Interviewer: The target is a bacterial ABM domain-containing protein: MAYTYVWEYLVAPDKVGLFQRGYGPSGEWAELFRRAPGYLRTELHRDLSNPLRFLTVDYWQSRGDWEAFRARFSSEFEELDARGEKLTTRETEIGRFELAE

The starting antibody Fv, numbered sequentially along each chain, is: VH: DVQLQESGPSLVKPSQTLSLTCSVTGDKISWRGWSWIRKFPGNRLEYMGYVSSSGSTSYNPSLKSRISITRDTSKNQYYLDLNSVTTEDTATYYCANRRLEYWGQGTLVTVSA VL: DIVLTQSPATLSVTPGNSVSLSCRASQSVDFLLHWYQQKSHESPRLLIKAVSSLMSGIPSRFSGSGSGTDFTLSINSVETEDFGMYFCQQSEDDPRTFGGGTKLEIK

Predicted complex (target, then binder):
């Protein structure tokens, strides 16, 4: 069952370029995810009303594939997460979703 | 909602090991990093260290090899061991998530002969 | 270690008046400076993240400002429930460190 999760980020004003490069579909996060079976894609969306607010949407073939990724690449995940914390003023998980038909 | 609760002895003798448990509900400890903090008499706070979602640890250098933070993901608990304690380790000990957004209620540990 | 120096150590205020609490860092912490409140017999409570981002459920009379090495927590029109300890905390460098605190008390 397809699995998707959405995160919200408020980004520090002088870090927007770094954030977009790292969190976009060609960035470090997507590059890490592509090493795992079942990763589909990442989207990065900027709020039209607040240029410092972004959403990421990550798509996986299944929740099981995502859980296997987290188990296998936990150190790499944490390294990227720690670097990302220095770019953002707030990170919030909006939710986790499965494909509805 | 995430809740954290410290448990363990309130009195420890010098040279012994102080051992505390943090029980977490409302989240899986394997998905987050988790910290220990202590507050000394006189209101000084010290960040002690954390265990990451991968199980790796980062410790305050002031505690060097005396500190160990471990976890049991099947019980959803993580632990503090502080070796060779002295009266200077008397403090209220808190568990919290790595980003220090959610805290336990704290447990006072007194080190005395 | 990055030392955070809070001043004043104690601040006496009559409810309804406004106050500012200072936190100064020994080296730049960029915007990675956070504020906590701790009332008697309670755990620390995160008020403001990253200088000025007010946490959910925190009254709008609290605000934060500053950057680099100089930071301020402001409370507009102090209420009786605001009395207690206030700590700043930095996450720029390890080990994470806290300020020595400011006690806000009734005048």
């Amino acid at each position: 069952m397809a699995y998707t999760y959405v995160w919200e980020y408020l980004v520090a004003p002088d870090k927007v370029g770094l954030f977009q490069r790292g969190y976009g579909p060609s960035g470090e996060w997507a590059e890490l995810f592509r090493r795992a079976p079942g990763y589909l894609r990442t989207e990065l969306h900027r709020d039209l009303s607040n240029p410092l607010r972004f959403l990421t949407v990550d798509y996986w073939q299944s929740r099981g594939d995502w859980e296997a990724f987290r188990a296998r690449f936990s150190s790499e995940f944490e390294e990227l997460d720690a670097r990302g914390e220095k770019l953002t003023t707030r990170e919030t998980e909006i939710g986790r979703f499965e494909l509805a038909e | 909602d995430v809740q954290l609760q410290e448990s363990g002895p309130s009195l420890v003798k010098p040279s012994q090991t102080l051992s505390l448990t943090c029980s977490v509900t409302g989240d899986k400890i394997s998905w987050r990093g988790w910290s220990w903090i202590r507050k000394f008499p006189g209101n000084r706070l010290e960040y002690m260290g954390y265990v990451s979602s991968s199980g790796s640890t980062s410790y305050n250098p002031s505690l060097k090899s005396r500190i160990s933070i471990t976890r049991d993901t099947s019980k959803n608990q993580y632990y503090l061991d502080l070796n060779s304690v002295t009266t200077e380790d008397t403090a209220t000990y808190y568990c919290a998530n790595r980003r220090l957004e959610y805290w336990g209620q704290g447990t006072l540990v007194t080190v005395s002969a | 270690d990055i030392v955070l120096t809070q001043s004043p150590a104690t601040l006496s205020v009559t409810p309804g008046n406004s106050v500012s609490l200072s936190c100064r860092a020994s080296q730049s912490v960029d915007f990675l400076l956070h504020w906590y409140q701790q009332k008697s017999h309670e755990s620390p409570r995160l008020l403001i993240k990253a200088v000025s981002s007010l946490m959910s459920g925190i009254p709008s009379r609290f605000s934060g400002s500053g950057s680099g090495t100089d930071f301020t927590l402001s409370i507009n029109s102090v209420e009786t429930e605001d009395f207690g300890m206030y700590f700043c905390q930095q996450s720029e460098d390890d080990p994470r460190t806290f300020g020595g605190g400011t006690k806000l008390e009734i005048k």

Designer: Every structure and effect on binding here is predicted by computation, not measured.

Interviewer: With H: and L: marking the heavy and light chains, and target residues unprefixed, what do H:R98→L and L:S53→N do?

Designer: H:R98 in CDR-H3 forms salt bridges with D81 and E85, and L:S53 in CDR-L2 hydrogen-bonds to R90. The pair is predicted to be deleterious. Leucine finds no lasting contact, asparagine rests against R90, and L:L54 loses its backbone hydrogen bond to R90. Removing a positive charge from an acidic patch probably contributes.

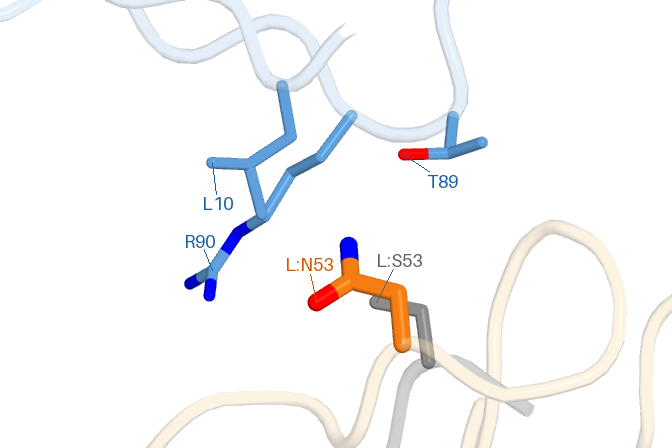
L:S53→N beside T89 and R90, with the old side chain gray, the new one orange and target residues blue. In every panel, a dashed line is a polar contact in that particular model; the description keeps to bonds found in a majority of the models.

Interviewer: What about H:S53→A with H:R99→K?

Designer: H:S53 in CDR-H2 hydrogen-bonds to E78, while H:R99 in CDR-H3 pairs with D81, E85 and E91. This mutant is a better predicted binder and becomes the current lead. Alanine sits against S74 and E78, lysine keeps the D81 and E85 bridges, and H:R98 gains contact with A82. The smaller side chains may fit this helical surface more closely, though neither earns the credit alone.

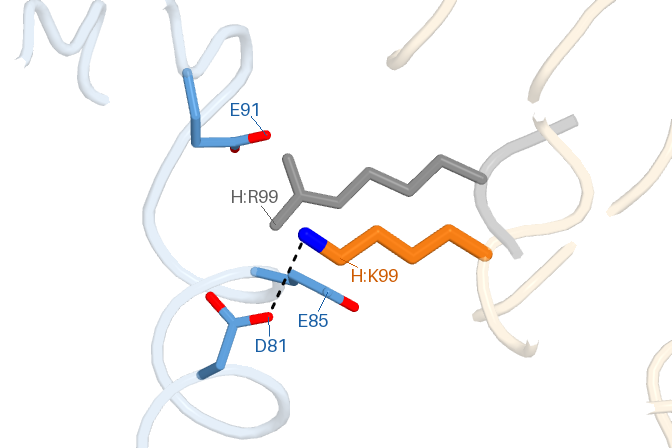
H:R99→K with D81, E85 and E91.

Interviewer: On that background, how do H:K99→Y and L:S91→N fare?

Designer: The lysine bridges D81 and E85; L:S91 in CDR-L3 only grazes K86. Predicted binding is much poorer. Tyrosine hydrogen-bonds to D81 and lies against E85, asparagine still grazes K86, and H:R98 loses its own bridges to D81 and E85. A neutral ring seems a poor substitute for charge here.

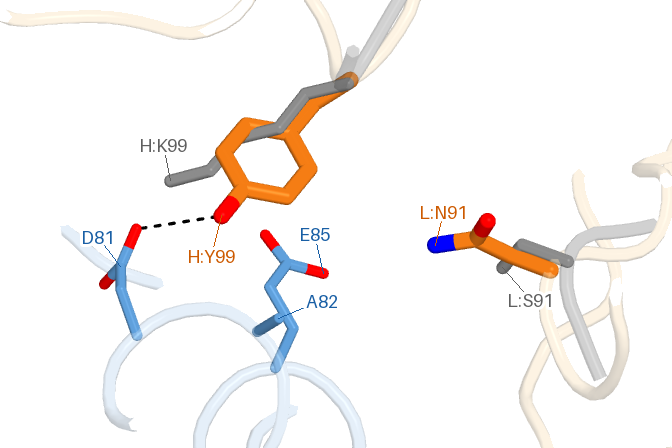
H:K99→Y and L:S91→N with D81, A82 and E85.

Interviewer: And H:R32→I with L:L54→K?

Designer: H:R32 in CDR-H1 sits near the similarly charged R70, and L:L54 in CDR-L2 makes a backbone hydrogen bond to R90. Together the mutations are predicted to be deleterious. Isoleucine brushes R70 and lysine keeps the backbone bond, but L:S53 loses its hydrogen bond to the T89 backbone. That loss may outweigh any relief from repulsion.

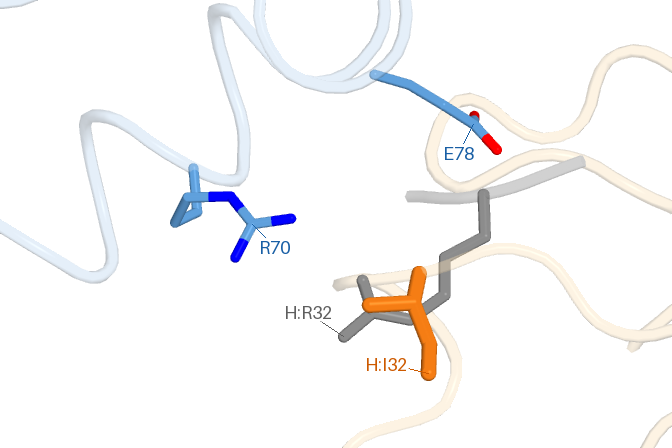
H:R32→I with R70 and E78.

Interviewer: What happens with L:F31→G and L:S53→T?

Designer: L:F31 in CDR-L1 nestles against A12 and the stretch from K86 to T89, while L:S53 bonds to the T89 backbone. The mutant is a far poorer predicted binder. It cannot be placed reliably on the target, so its contacts are unknown. Losing the ring's broad packing surface is a plausible cause.

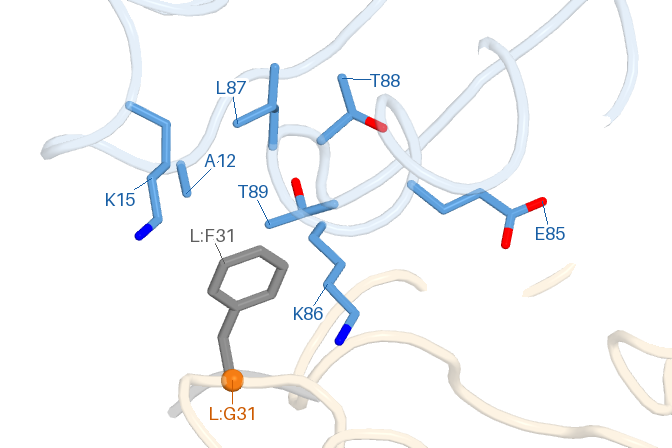
L:F31→G, laid onto the current lead's pose, with A12, K15 and E85 through T89.

Interviewer: How about H:R98→T and L:F31→L?

Designer: In the current lead, H:R98 bridges E78, D81 and E85, and L:F31 covers A12 and K86 through T89. This combination is predicted to be strongly deleterious. No trustworthy arrangement of the complex emerges, perhaps because a charged anchor and an aromatic one disappear together.

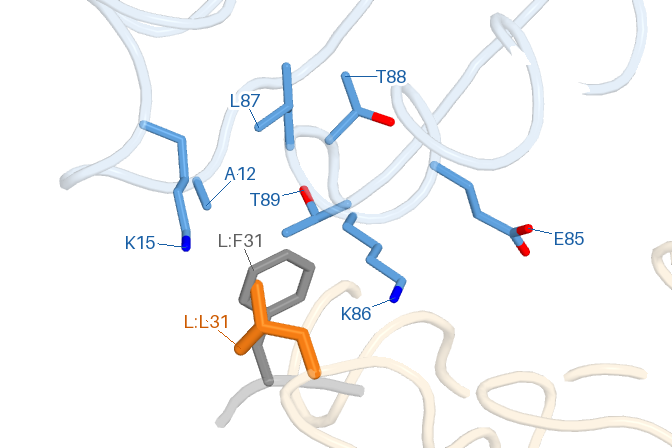
L:F31→L with A12, K15 and E85 through T89.

Interviewer: What do H:G33→Y and H:S54→T give?

Designer: H:G33 in CDR-H1 lightly touches E78, as H:S54 in CDR-H2 does S75. The result is a poorer predicted binder. Both new side chains press against those same partners, but H:A53 loses its packing against E78. The added bulk may displace a useful neighbor.

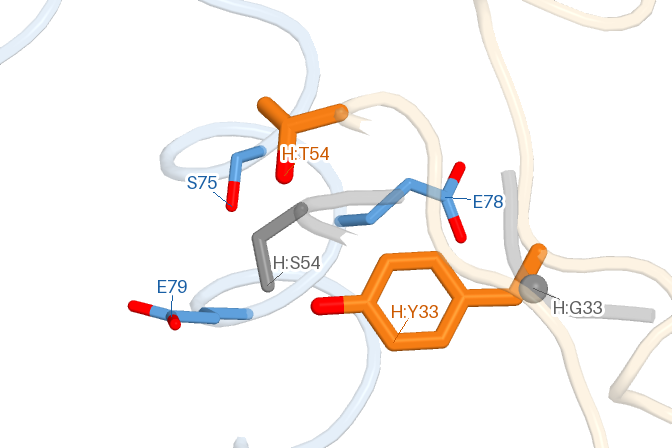
H:G33→Y and H:S54→T with S75, E78 and E79.

Interviewer: And L:F31→Y with L:S91→N?

Designer: The phenylalanine spans A12 and K86 through T89; the serine just reaches K86. The predicted effect is deleterious. Tyrosine keeps only the packing against A12, and asparagine skims E85 and K86. The extra hydroxyl may stop the ring from seating fully, although the asparagine could share the blame.

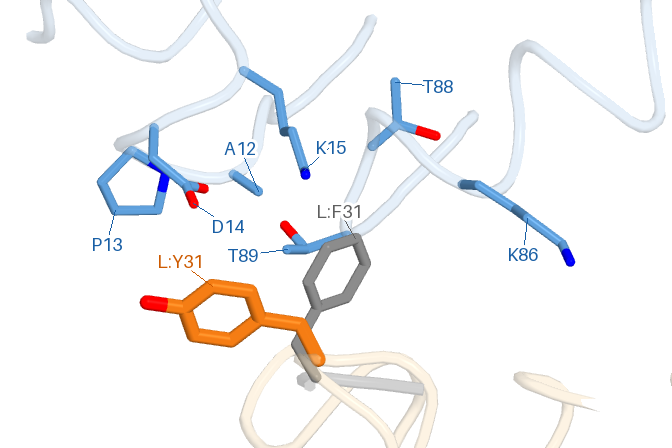
L:F31→Y with A12 through K15, K86, T88 and T89.

Interviewer: What of L:F31→M with L:S53→A?

Designer: These replace the same ring and the hydroxyl that bonds to the T89 backbone. Binding is predicted to be far poorer. Methionine holds no stable contact, while alanine rests on T89. Hydrophobicity alone seems insufficient at L:31, where a flat, rigid shape probably matters.

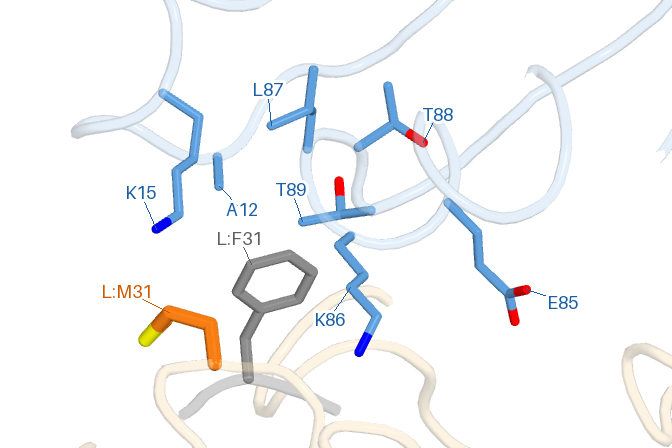
L:F31→M with A12, K15 and E85 through T89.

Interviewer: How does H:A53→S do alongside L:E92→D?

Designer: H:A53 lies against S74 and E78, and L:E92 in CDR-L3 has a backbone hydrogen bond to K86. This is a poorer predicted binder. Serine bonds to the S74 backbone but gives up E78, while aspartate preserves the K86 bond. That suggests alanine's packing is worth more here than a hydroxyl.

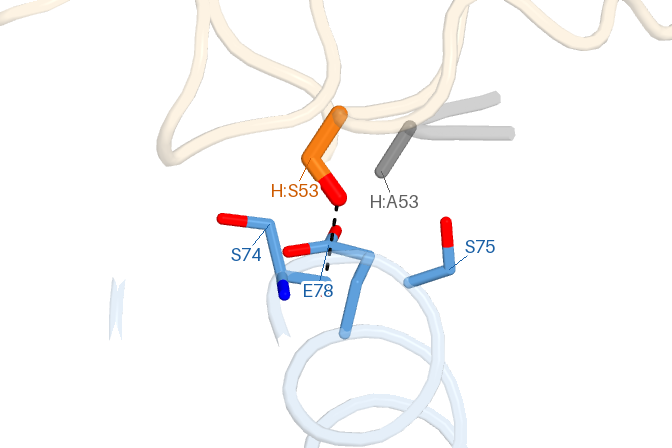
H:A53→S with S74, S75 and E78.

Interviewer: What about H:R32→Y and L:S53→D?

Designer: The arginine is close to R70, and the serine bonds to the T89 backbone. The pair is predicted to be neutral, so the current lead stays. Tyrosine grazes R70 and E78, and aspartate forms a salt bridge with R90. That gain may be offset by losing the T89 bond and the packing of H:A53 against E78.

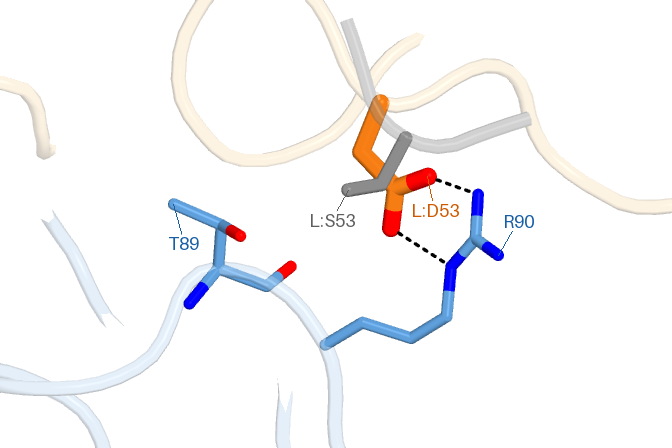
L:S53→D with T89 and R90.

Interviewer: And H:R98→N with L:S53→F?

Designer: H:R98 engages E78, D81, E85 and A82, while L:S53 holds the T89 backbone. The prediction is strongly deleterious, and the mutant's position on the target is too uncertain to describe. Asparagine lacks arginine's reach and charge, and phenylalanine may crowd the target's strand.

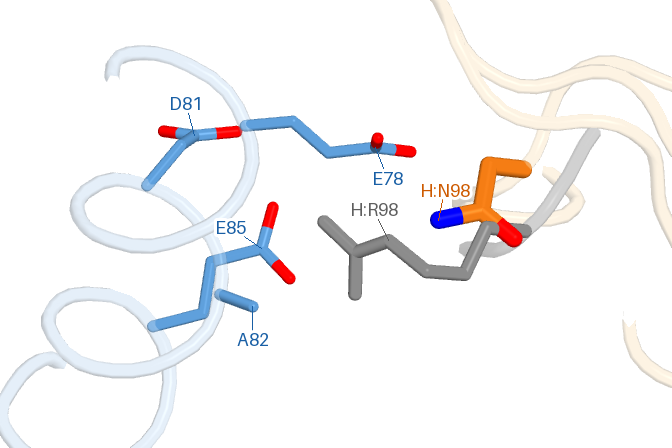
H:R98→N with E78, D81, A82 and E85.

Interviewer: What comes of H:R32→N and H:S52→A?

Designer: H:R32 is near the positive R70, and H:S52 in CDR-H2 has no persistent contact in the current lead. These mutations are predicted to be beneficial, and both are carried forward. The new residues touch the target only lightly, but H:G33 and H:A53 gain backbone hydrogen bonds to E78. The loops may settle better around that glutamate. Charge removal alone is a doubtful explanation, since the mutants with isoleucine or tyrosine at H:32 show no gain.

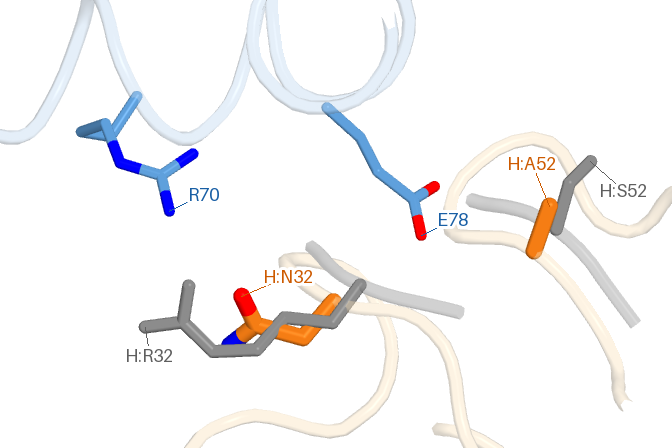
H:R32→N and H:S52→A with R70 and E78.

Interviewer: From there, what do H:R98→Y and L:L32→Q do?

Designer: H:R98 still bridges E78, D81 and E85, and L:L32 in CDR-L1 leans on K86. The mutant is a much poorer predicted binder. Tyrosine has no settled partner, glutamine only skims E85 and K86, and the links from H:G33 to E78 and L:D30 to K15 vanish. New salt bridges from L:K49 to E85 and L:E92 to K86 apparently cannot compensate.

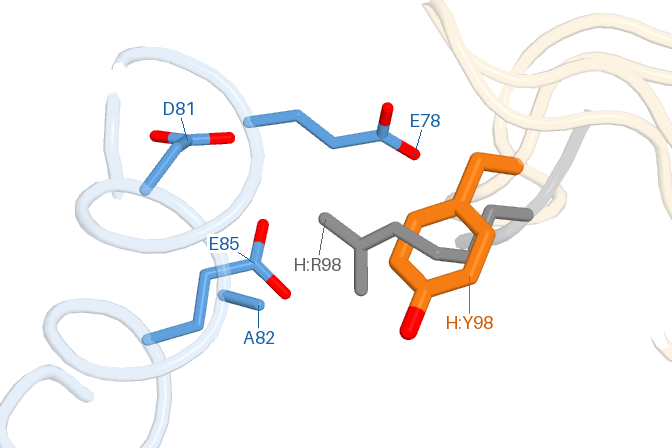
H:R98→Y with E78, D81, A82 and E85.

Interviewer: How about L:D30→E with L:D93→E?

Designer: L:D30 in CDR-L1 pairs with K15, while L:D93 in CDR-L3 has no regular partner. The predicted effect is neutral, and neither is kept. L:E30 only brushes K15 and L:E93 remains unengaged, hinting that the K15 bridge contributes little.

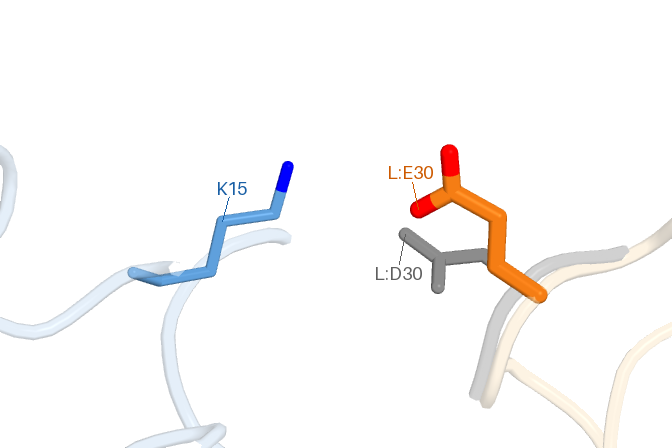
L:D30→E with K15.

Interviewer: And H:A53→I with L:S53→V?

Designer: H:A53 fits against S74 and E78, with a backbone bond to the latter; L:S53 bonds to the T89 backbone. They are predicted to be strongly deleterious changes. Isoleucine contacts F77 instead, valine meets R90, and E78 loses its links to H:G33 and H:R98. The branched isoleucine may wedge the heavy chain out of position.

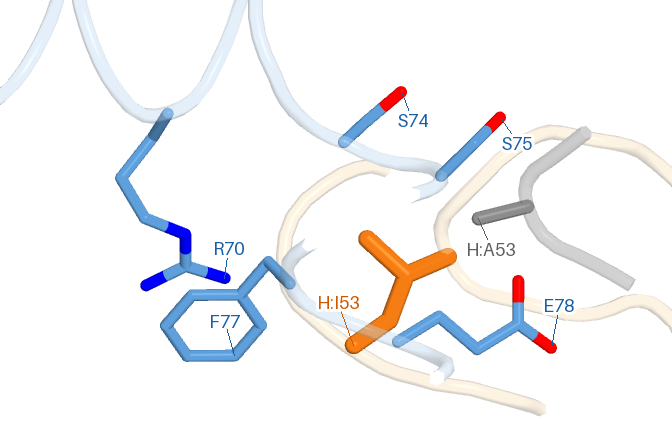
H:A53→I with S74, F77 and E78.

Interviewer: What about L:D30→E with L:E92→D?

Designer: L:D30 bridges K15, and L:E92 makes its backbone bond to K86. This mutant is predicted to be neutral, leaving the current lead in place. Both interactions survive, probably because the charges are conserved and a backbone bond depends little on side-chain length.

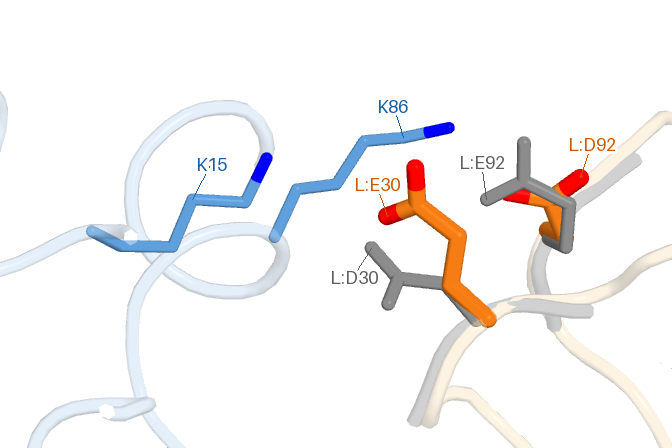
L:E92→D and L:D30→E with K15 and K86.

Interviewer: Which design comes out best overall?

Designer: The one carrying H:R32→N, H:S52→A, H:S53→A and H:R99→K. It is a far better predicted binder than the start, with moderate confidence in its modelled interface: VH: DVQLQESGPSLVKPSQTLSLTCSVTGDKISWNGWSWIRKFPGNRLEYMGYVAASGSTSYNPSLKSRISITRDTSKNQYYLDLNSVTTEDTATYYCANRKLEYWGQGTLVTVSA VL: DIVLTQSPATLSVTPGNSVSLSCRASQSVDFLLHWYQQKSHESPRLLIKAVSSLMSGIPSRFSGSGSGTDFTLSINSVETEDFGMYFCQQSEDDPRTFGGGTKLEIK

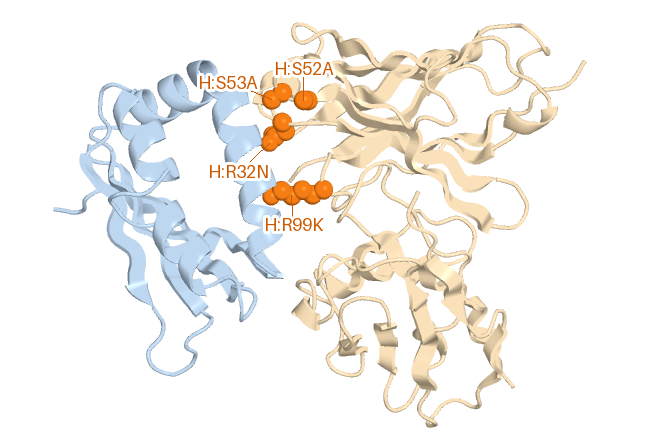
The final complex, with the target pale blue, the binder pale orange and side chains that differ from the start as orange spheres.

Interviewer: So what does this target want from a binder?

Designer: The predictions favor positive side chains against the acidic helix: arginine at H:98 for E78, D81 and E85, and lysine at H:99 for D81 and E85. They favor phenylalanine at L:31, covering A12 and K86 through T89, with L:L32 alongside on K86. Around E78 they prefer small residues, glycine at H:33 and alanine at H:52 and H:53, together with asparagine at H:32, which seems to let the backbone approach and hydrogen-bond. L:53 suits serine, or possibly aspartate, while L:30 and L:92 appear to accept either acidic residue.

Because the mutations come in pairs, these individual preferences are inferences. The predictions argue most strongly against removing charge at H:98 or H:99, replacing L:F31, or adding bulk at H:53.